Engineer: How does a nanobody grip a site where small, nonpolar helix residues sit among charged side chains? The target is a PadR family transcriptional regulator from Planctomycetota, possibly one domain of it.

Target sequence: MYQRGLRDRDACMRNAIVTAKADWIRATLEPVILETIAGGATYGYDIARAIQVASDGRLLAQEGTLYPALHRLEKRGYLRATWKLSPEGRRRKHYALTAAGRRQLETVREEWASFSRAVNQILGTVHVGIVST

Starting nanobody: EVQLQASGGGLVQAGGSLRLSCAASGSGFFILLMAWYRQSPGKERELVAKSIFSGSIYADSVKGRFTISNDAAKNTVDLQMNSLKPEDTAVYYCNAVYSYTGSSSSGLNGVWGQGTQVTVSS

The predicted pose of the binder on its target:
């Protein structure tokens, strides 16, 4: 199955996955959703699965958390949603970033970098920051 | 459907460099992540580097020496390997997680490329 092919097995990786607390997920979910949609995910199910896979299971966006976040992002003008028919004939919302949503994503990347650096400094966690290329 | 083509392996002396490349081909898909794994004889396949959206993750053994980068327009991911050591000798595999655009029943799909041999001699 898909999840089995993505497990990390390097010599320093832990075998167990720790799921983040629900409050932390709710506080960080909107930036993560924007990233996922920018990457091409369009339906809520695909968004939830993409988050789970990208975080190695540490971020689990259940329906009760995910769909309210999508609704808020739509109401703020960061997403537009259109109803499309699935192959089975069910109506499903298709999400895309608006121009404002793309600008917001750039903003939240920068804000998160600053925020996380500050928190890590105070907590004494010894990470040299987020590795990105 | 989606296929990965890896290239760039070979024989190199310790201290040298190599650049691996992996290209995804197909139609109607988007890439969620691309990664490089490696496998030495008698060992399990291990993660080397993973490119996830705007971020990157590295195994501790390669941090500071290897750099993963992607080109979303070309659906490619590269692994620049510097300061190579004999311990880096392995078959390197690229891996991608993808979904088909517009699919209402889409799960995320995994695919592996063919391995490419990297040999680092002393």
């Amino acid at each position: 199955m898909y999840q089995r092919g993505l497990r990390d097995r390097d010599a320093c990786m832990r075998n167990a996955i720790v799921t983040a607390k629900a409050d932390w997920i709710r506080a960080t979910l909107e930036p993560v959703i924007l990233e996922t949609i920018a990457g091409g995910a369009t339906y809520g199910y695909d968004i939830a699965r993409a988050i789970q896979v990208a975080s190695d299971g540490r971020l689990l966006a259940q329906e009760g958390t995910l769909y309210p976040a999508l609704h808020r992002l739509e109401k703020r003008g960061y997403l537009r949603a259109t109803w499309k028919l699935s192959p089975e004939g069910r109506r499903r919302k298709h999400y895309a970033l608006t121009a404002a949503g793309r600008r917001q994503l750039e903003t939240v990347r920068e804000e998160w970098a600053s925020f996380s650096r500050a928190v890590n400094q105070i907590l004494g966690t010894v990470h040299v920051g987020i590795v990105s290329t | 459907e989606v296929q990965l083509q890896a290239s760039g392996g070979g024989l190199v002396q310790a201290g040298g460099s190599l650049r691996l490349s992996c290209a995804a081909s197909g139609s109607g898909f988007f890439i969620l992540l691309m990664a490089w794994y490696r496998q030495s004889p008698g060992k399990e396949r291990e993660l080397v580097a993973k490119s996830i959206f705007s971020g990157s993750i590295y195994a501790d053994s390669v941090k500071g020496r290897f750099t993963i980068s992607n080109d979303a327009a070309k659906n490619t991911v590269d692994l620049q390997m510097n300061s190579l050591k004999p311990e880096d000798t392995a078959v390197y595999y690229c891996n991608a997680v993808y979904s088909y655009t517009g699919s209402s029943s889409s799960g995320l799909n995994g695919v592996w490329g063919q391995g490419t041999q990297v040999t680092v001699s002393s």

Analyst: It has to cover the nonpolar surface while giving nearby polar groups partners. Every structure and outcome here is computed, not measured in an assay. Numbering is sequential along each chain, not an antibody scheme.

At the start, the binder's F30 in CDR1 lies against the target's G39, G40 and A41, and L32 against A50 and V53. In CDR2, I52 and F53 cover target A54, F53 also meets T36, and S54 hydrogen-bonds to E35 and R109. In CDR3, S104 and S106 hydrogen-bond to target E88 and D46 respectively, while L108 rests on R49 and V53.

Engineer: With that as the current lead, is the binder replacement K50->F expected to keep, gain or lose binding?

Analyst: It is likely to lose binding. K50 in CDR2 only grazes the target's D56, yet with phenylalanine the design has no reliable placement. A positive charge may suit that acidic neighbor better than a ring does.

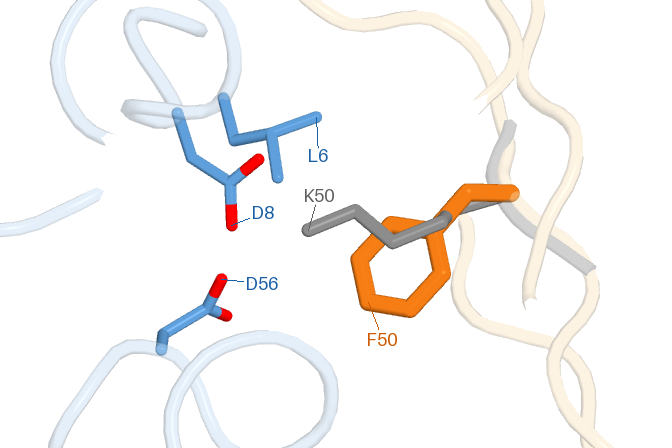
K50->F on the earlier pose near target L6, D8 and D56, with the old side chain gray, the new one orange and target residues blue. These views use one predicted model apiece and draw its polar contacts as dashes; a bond that most other predictions lack is treated as absent in the text.

Engineer: Where does S104->Q stand relative to the current lead?

Analyst: About level in predicted binding. The pose shifts, and the serine's hydrogen bond to target E88 gives way to a faint contact with R92. That bond appears dispensable, and the replacement is not kept.

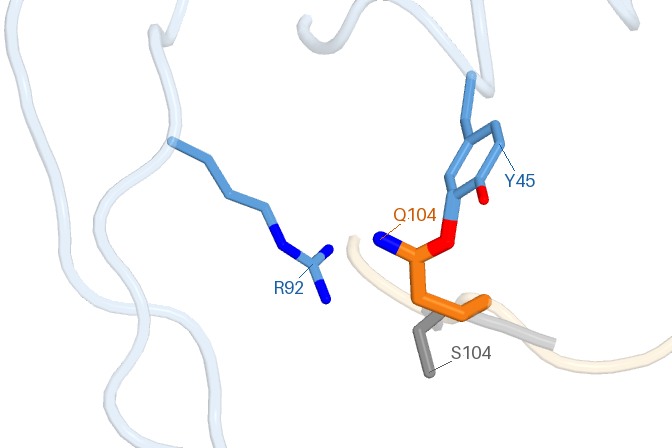
S104->Q beside target Y45 and R92.

Engineer: What is the effect of V97->G?

Analyst: Negative, by prediction. V97 in CDR3 has no lasting target contact, so contacts don't explain why the pose becomes uncertain. The valine may support the loop, which glycine would leave more flexible.

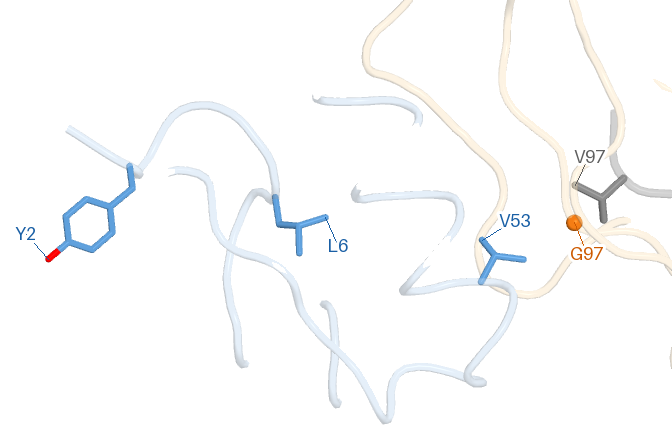
V97->G with target Y2, L6 and V53.

Engineer: Does G107->I + G110->R make this a weaker binder?

Analyst: No, predicted binding is about unchanged. Neither CDR3 glycine holds the target steadily. In a shifted pose, I107 brushes target R49, R110 finds no stable partner, and the binder's L33 gains contact with target V53. The pair is not carried forward.

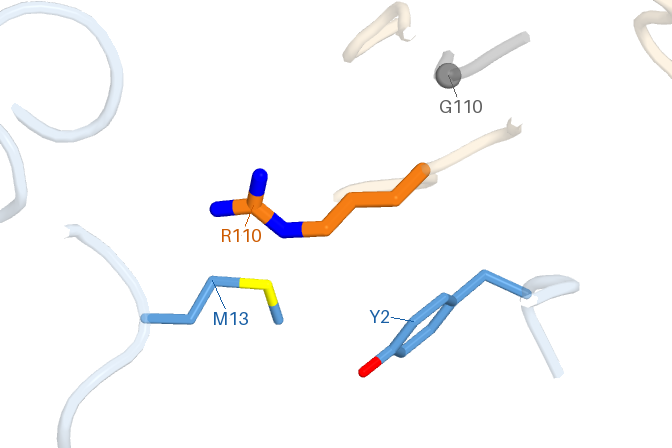
G110->R with target Y2 and M13.

Engineer: Is G107->I alone expected to keep, gain or lose binding?

Analyst: It is likely to keep it, though with doubt, because this design's placement is uncertain. The glycine has no steady contact to lose, and isoleucine brings no evident benefit. The starting design remains the current lead.

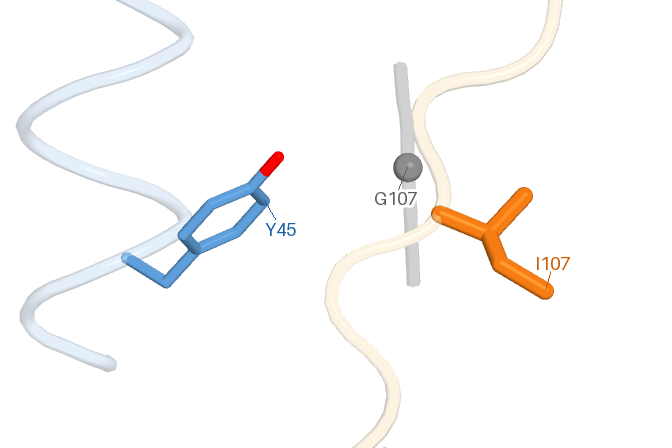
G107->I near target Y45.

Engineer: Where does F30->D + F53->Y stand?

Analyst: Behind the current lead in predicted binding, with no dependable pose. F30 covers the target's G39 to A41, where aspartate would put a charge on a surface offering little to balance it. Tyrosine adds a hydroxyl to the ring lying on target T36 and A54. Either could be responsible.

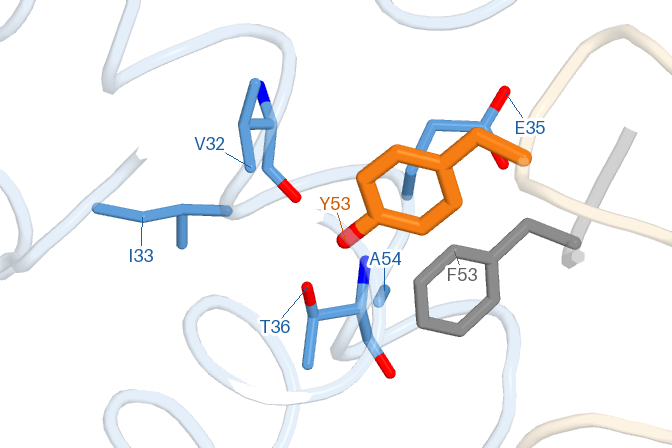
F53->Y on the earlier pose, with target E35, T36 and A54.

Engineer: What is the effect of S104->D + L108->V?

Analyst: Positive, as modelled. The pose shifts, and position 104 trades its hydrogen bond to target E88 for a salt bridge with R92. V108 keeps the leucine's contacts with target R49 and V53 using a shorter side chain. Charge pairing or a closer fit could contribute, but the two are not separated. Both enter the current lead.

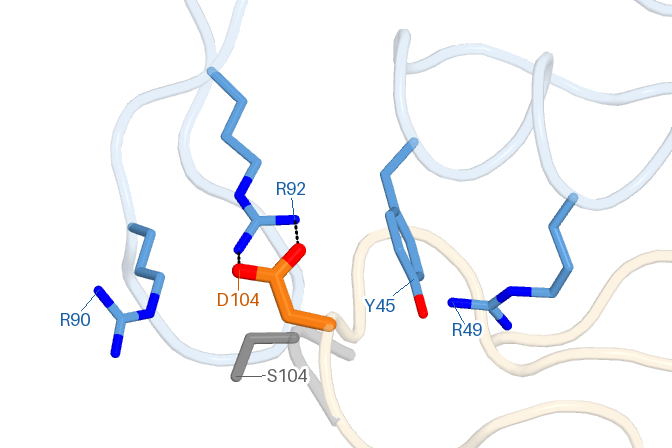
S104->D among target Y45, R49, R90 and R92.

Engineer: Does S54->G make it a weaker binder?

Analyst: Yes, much weaker by prediction, and the design no longer settles on the target. Serine hydrogen-bonds to the target's E35 and R109. A hydroxyl can both donate and accept, which suits an acid and a base together. Glycine removes it and may also loosen CDR2.

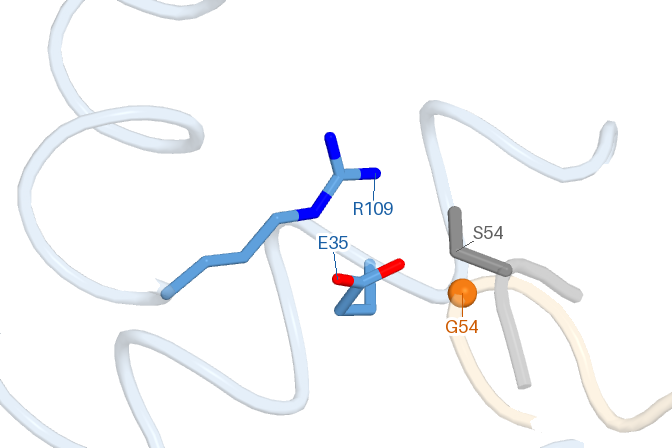
S54->G facing target E35 and R109.

Engineer: Is L32->S + F53->M expected to keep, gain or lose binding?

Analyst: It is likely to lose a great deal, and no pose can be trusted. L32 covers target A50 and V53, while F53 in the current lead spans T36, G39, A50 and A54. A small polar serine and a flexible methionine probably cover this patch poorly, though their shares of the loss are unknown.

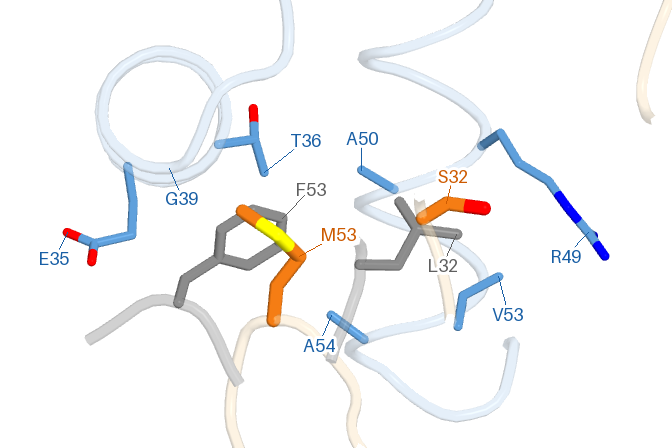
L32->S + F53->M against target T36, G39, A50, V53 and A54.

Engineer: Where does F30->R + L32->I stand?

Analyst: Far behind the current lead in predicted binding, without a settled pose. F30 now lies against target G40, A41 and D46, and L32 against A50 and V53. Arginine swaps a flat ring for a long charged chain, and isoleucine moves a branch closer to the backbone. This design alone cannot say which matters.

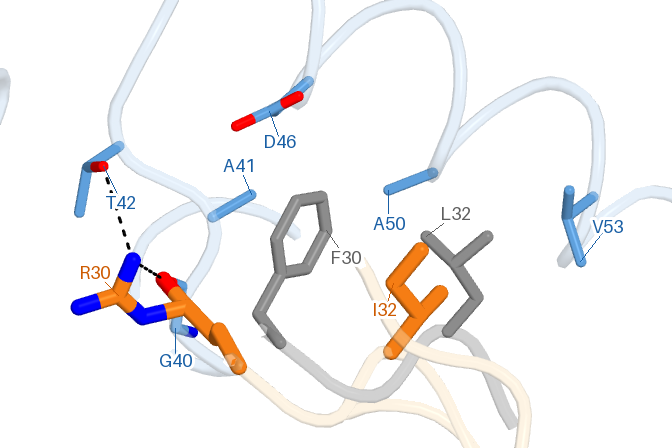
F30->R + L32->I near target G40, A41, D46, A50 and V53.

Engineer: And the effect of F53->L?

Analyst: Strongly negative in the prediction, with the placement left unresolved. Leucine is also hydrophobic, so greasiness is apparently not enough. The small target residues T36, G39, A50 and A54 form a shallow surface that probably needs the breadth of the ring.

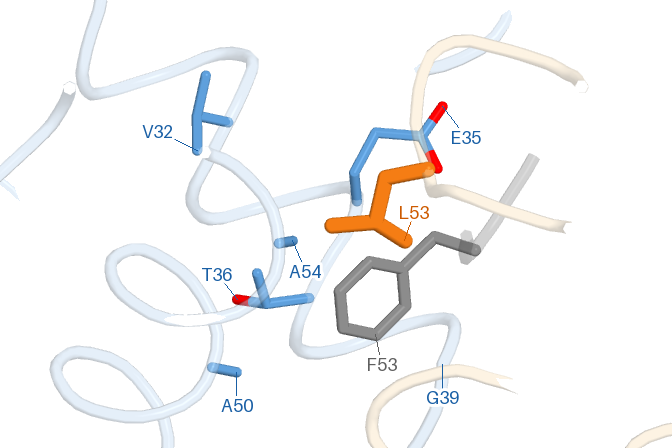
F53->L on the earlier pose, over target T36, G39, A50 and A54.

Engineer: Does F53->I + G107->A weaken binding?

Analyst: Yes, the predicted loss is large, and again no clear pose emerges. G107 only skims target R49, and it tolerated isoleucine in the starting design. Losing the F53 ring from that same shallow surface is the likelier cause, although this pair does not isolate it.

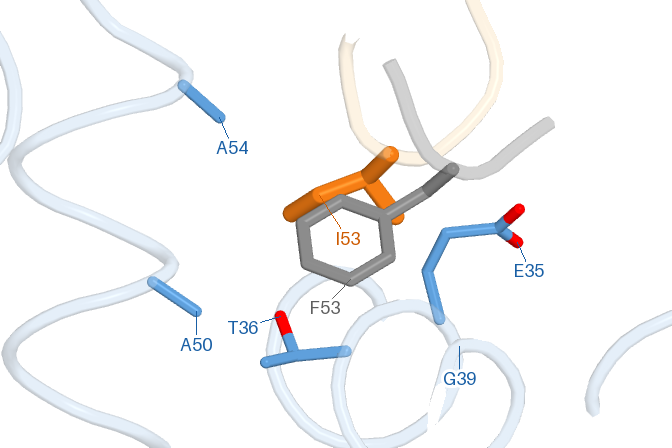
F53->I over target T36, G39, A50 and A54.

Engineer: Is L32->I by itself expected to keep, gain or lose binding?

Analyst: It is likely to gain binding. Isoleucine retains target A50 and V53 and also reaches A54, while the binder's F30 gains contact with A50. Its branching seems to fit this helix face more closely. This design becomes the current lead, and it points to arginine as the problem in F30->R + L32->I.

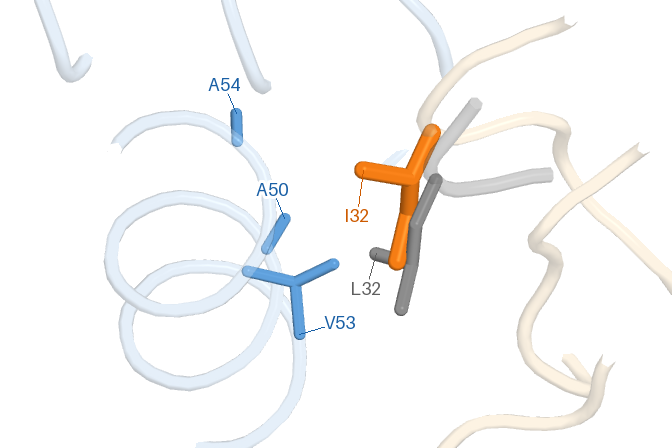
L32->I against target A50, V53 and A54.

Engineer: Where does F53->Y + Y100->T stand?

Analyst: Behind the current lead in predicted binding. Tyrosine keeps the ring's contacts with target T36, G39 and A54 and adds E35. In CDR3, threonine loses the light touch Y100 makes on target D46. Both designs containing Y53 fall back, but each has a second replacement, so the hydroxyl's cost is unproven.

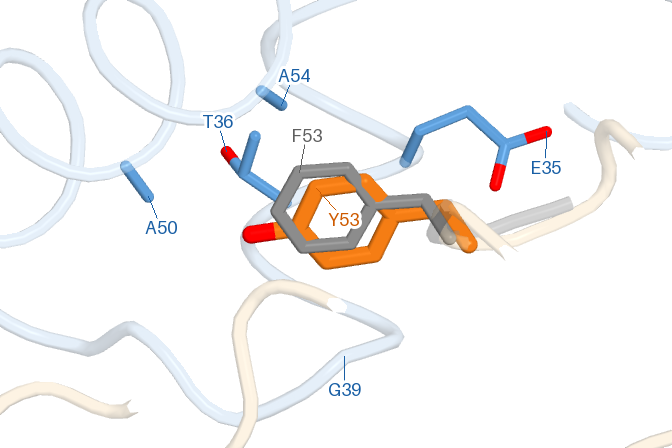
F53->Y with target E35, T36, G39, A50 and A54.

Engineer: What is the effect of S103->H + D104->L?

Analyst: Positive, in the computed comparison. S103 hydrogen-bonds to target E88, whereas histidine lies against P87 and E88 and makes a backbone hydrogen bond with R49. D104 rests on target Y45 and forms salt bridges with R90 and R92. Leucine gives up those bridges, keeps Y45, and makes backbone hydrogen bonds with R49 and E88. The binder's G102 also gains one with Y45. The loop seems better seated, and both replacements join the current lead.

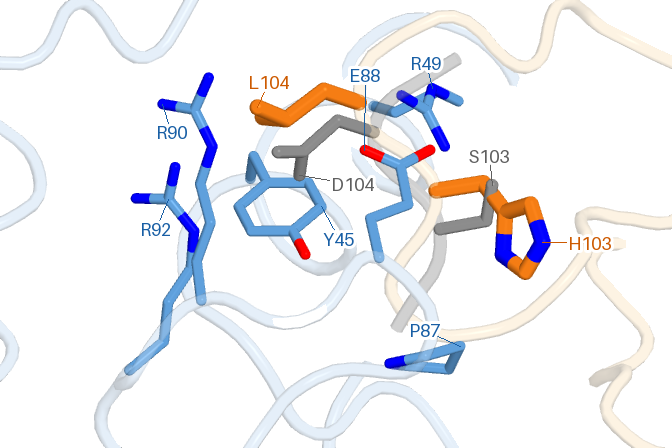
S103->H + D104->L among target Y45, R49, P87, E88, R90 and R92.

Engineer: Does L104->D make that a weaker binder?

Analyst: No, predicted binding is about the same. Aspartate keeps the contact with target Y45 and the backbone bond with R49. It restores the salt bridges to R90 and R92 but sits close to the like-charged E88, which may offset them. Since H103 holds the gain with either neighbor, histidine probably accounts for most of it. Leucine stays.

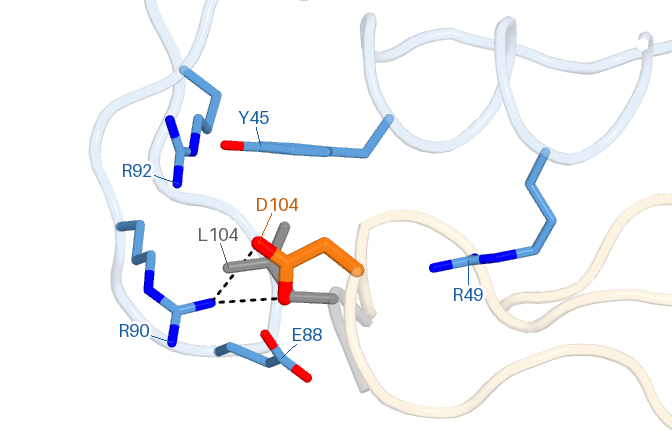
L104->D among target Y45, R49, E88, R90 and R92.

Engineer: Which design is best overall?

Analyst: The one carrying L32->I + S103->H + S104->L + L108->V. It is predicted to bind far better than the start, with moderate confidence in the modelled interface.

Final nanobody: EVQLQASGGGLVQAGGSLRLSCAASGSGFFIILMAWYRQSPGKERELVAKSIFSGSIYADSVKGRFTISNDAAKNTVDLQMNSLKPEDTAVYYCNAVYSYTGHLSSGVNGVWGQGTQVTVSS

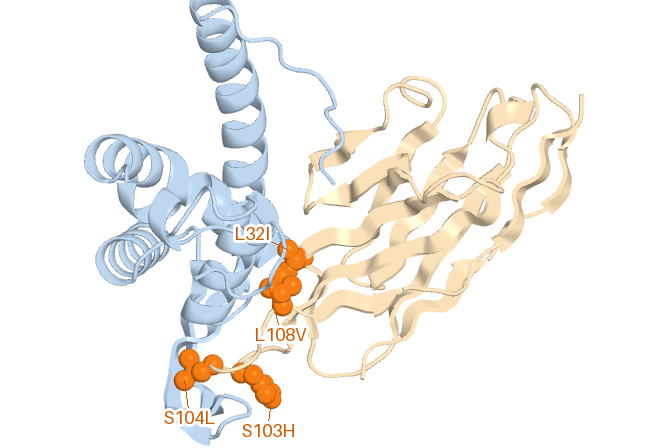
The final complex, with the target pale blue, the binder pale orange and side chains that differ from the start as orange spheres.

Engineer: What does this target want from a binder?

Analyst: The predictions favor close nonpolar cover of its helical patch. That means phenylalanine at binder position 53 over target T36, G39 and A54, isoleucine at 32 over A50, V53 and A54, and F30 against G40, A41, D46 and A50. The binder's I52 and V108 complete the cover, though neither is varied alone. At the edge, they favor serine at 54 to hydrogen-bond with target E35 and R109.

In CDR3, they favor histidine at 103 against target P87 and E88, with backbone hydrogen bonds from the loop to Y45, D46, R49 and E88. Position 104 is permissive, taking leucine or aspartate about equally, and added bulk at 107 and 110 brings no evident gain.

The changes to avoid, by these predictions, are an aliphatic residue at 53, glycine at 54 and probably a charge at 30. K50 and V97 are also best retained, even though they make little or no contact with the target.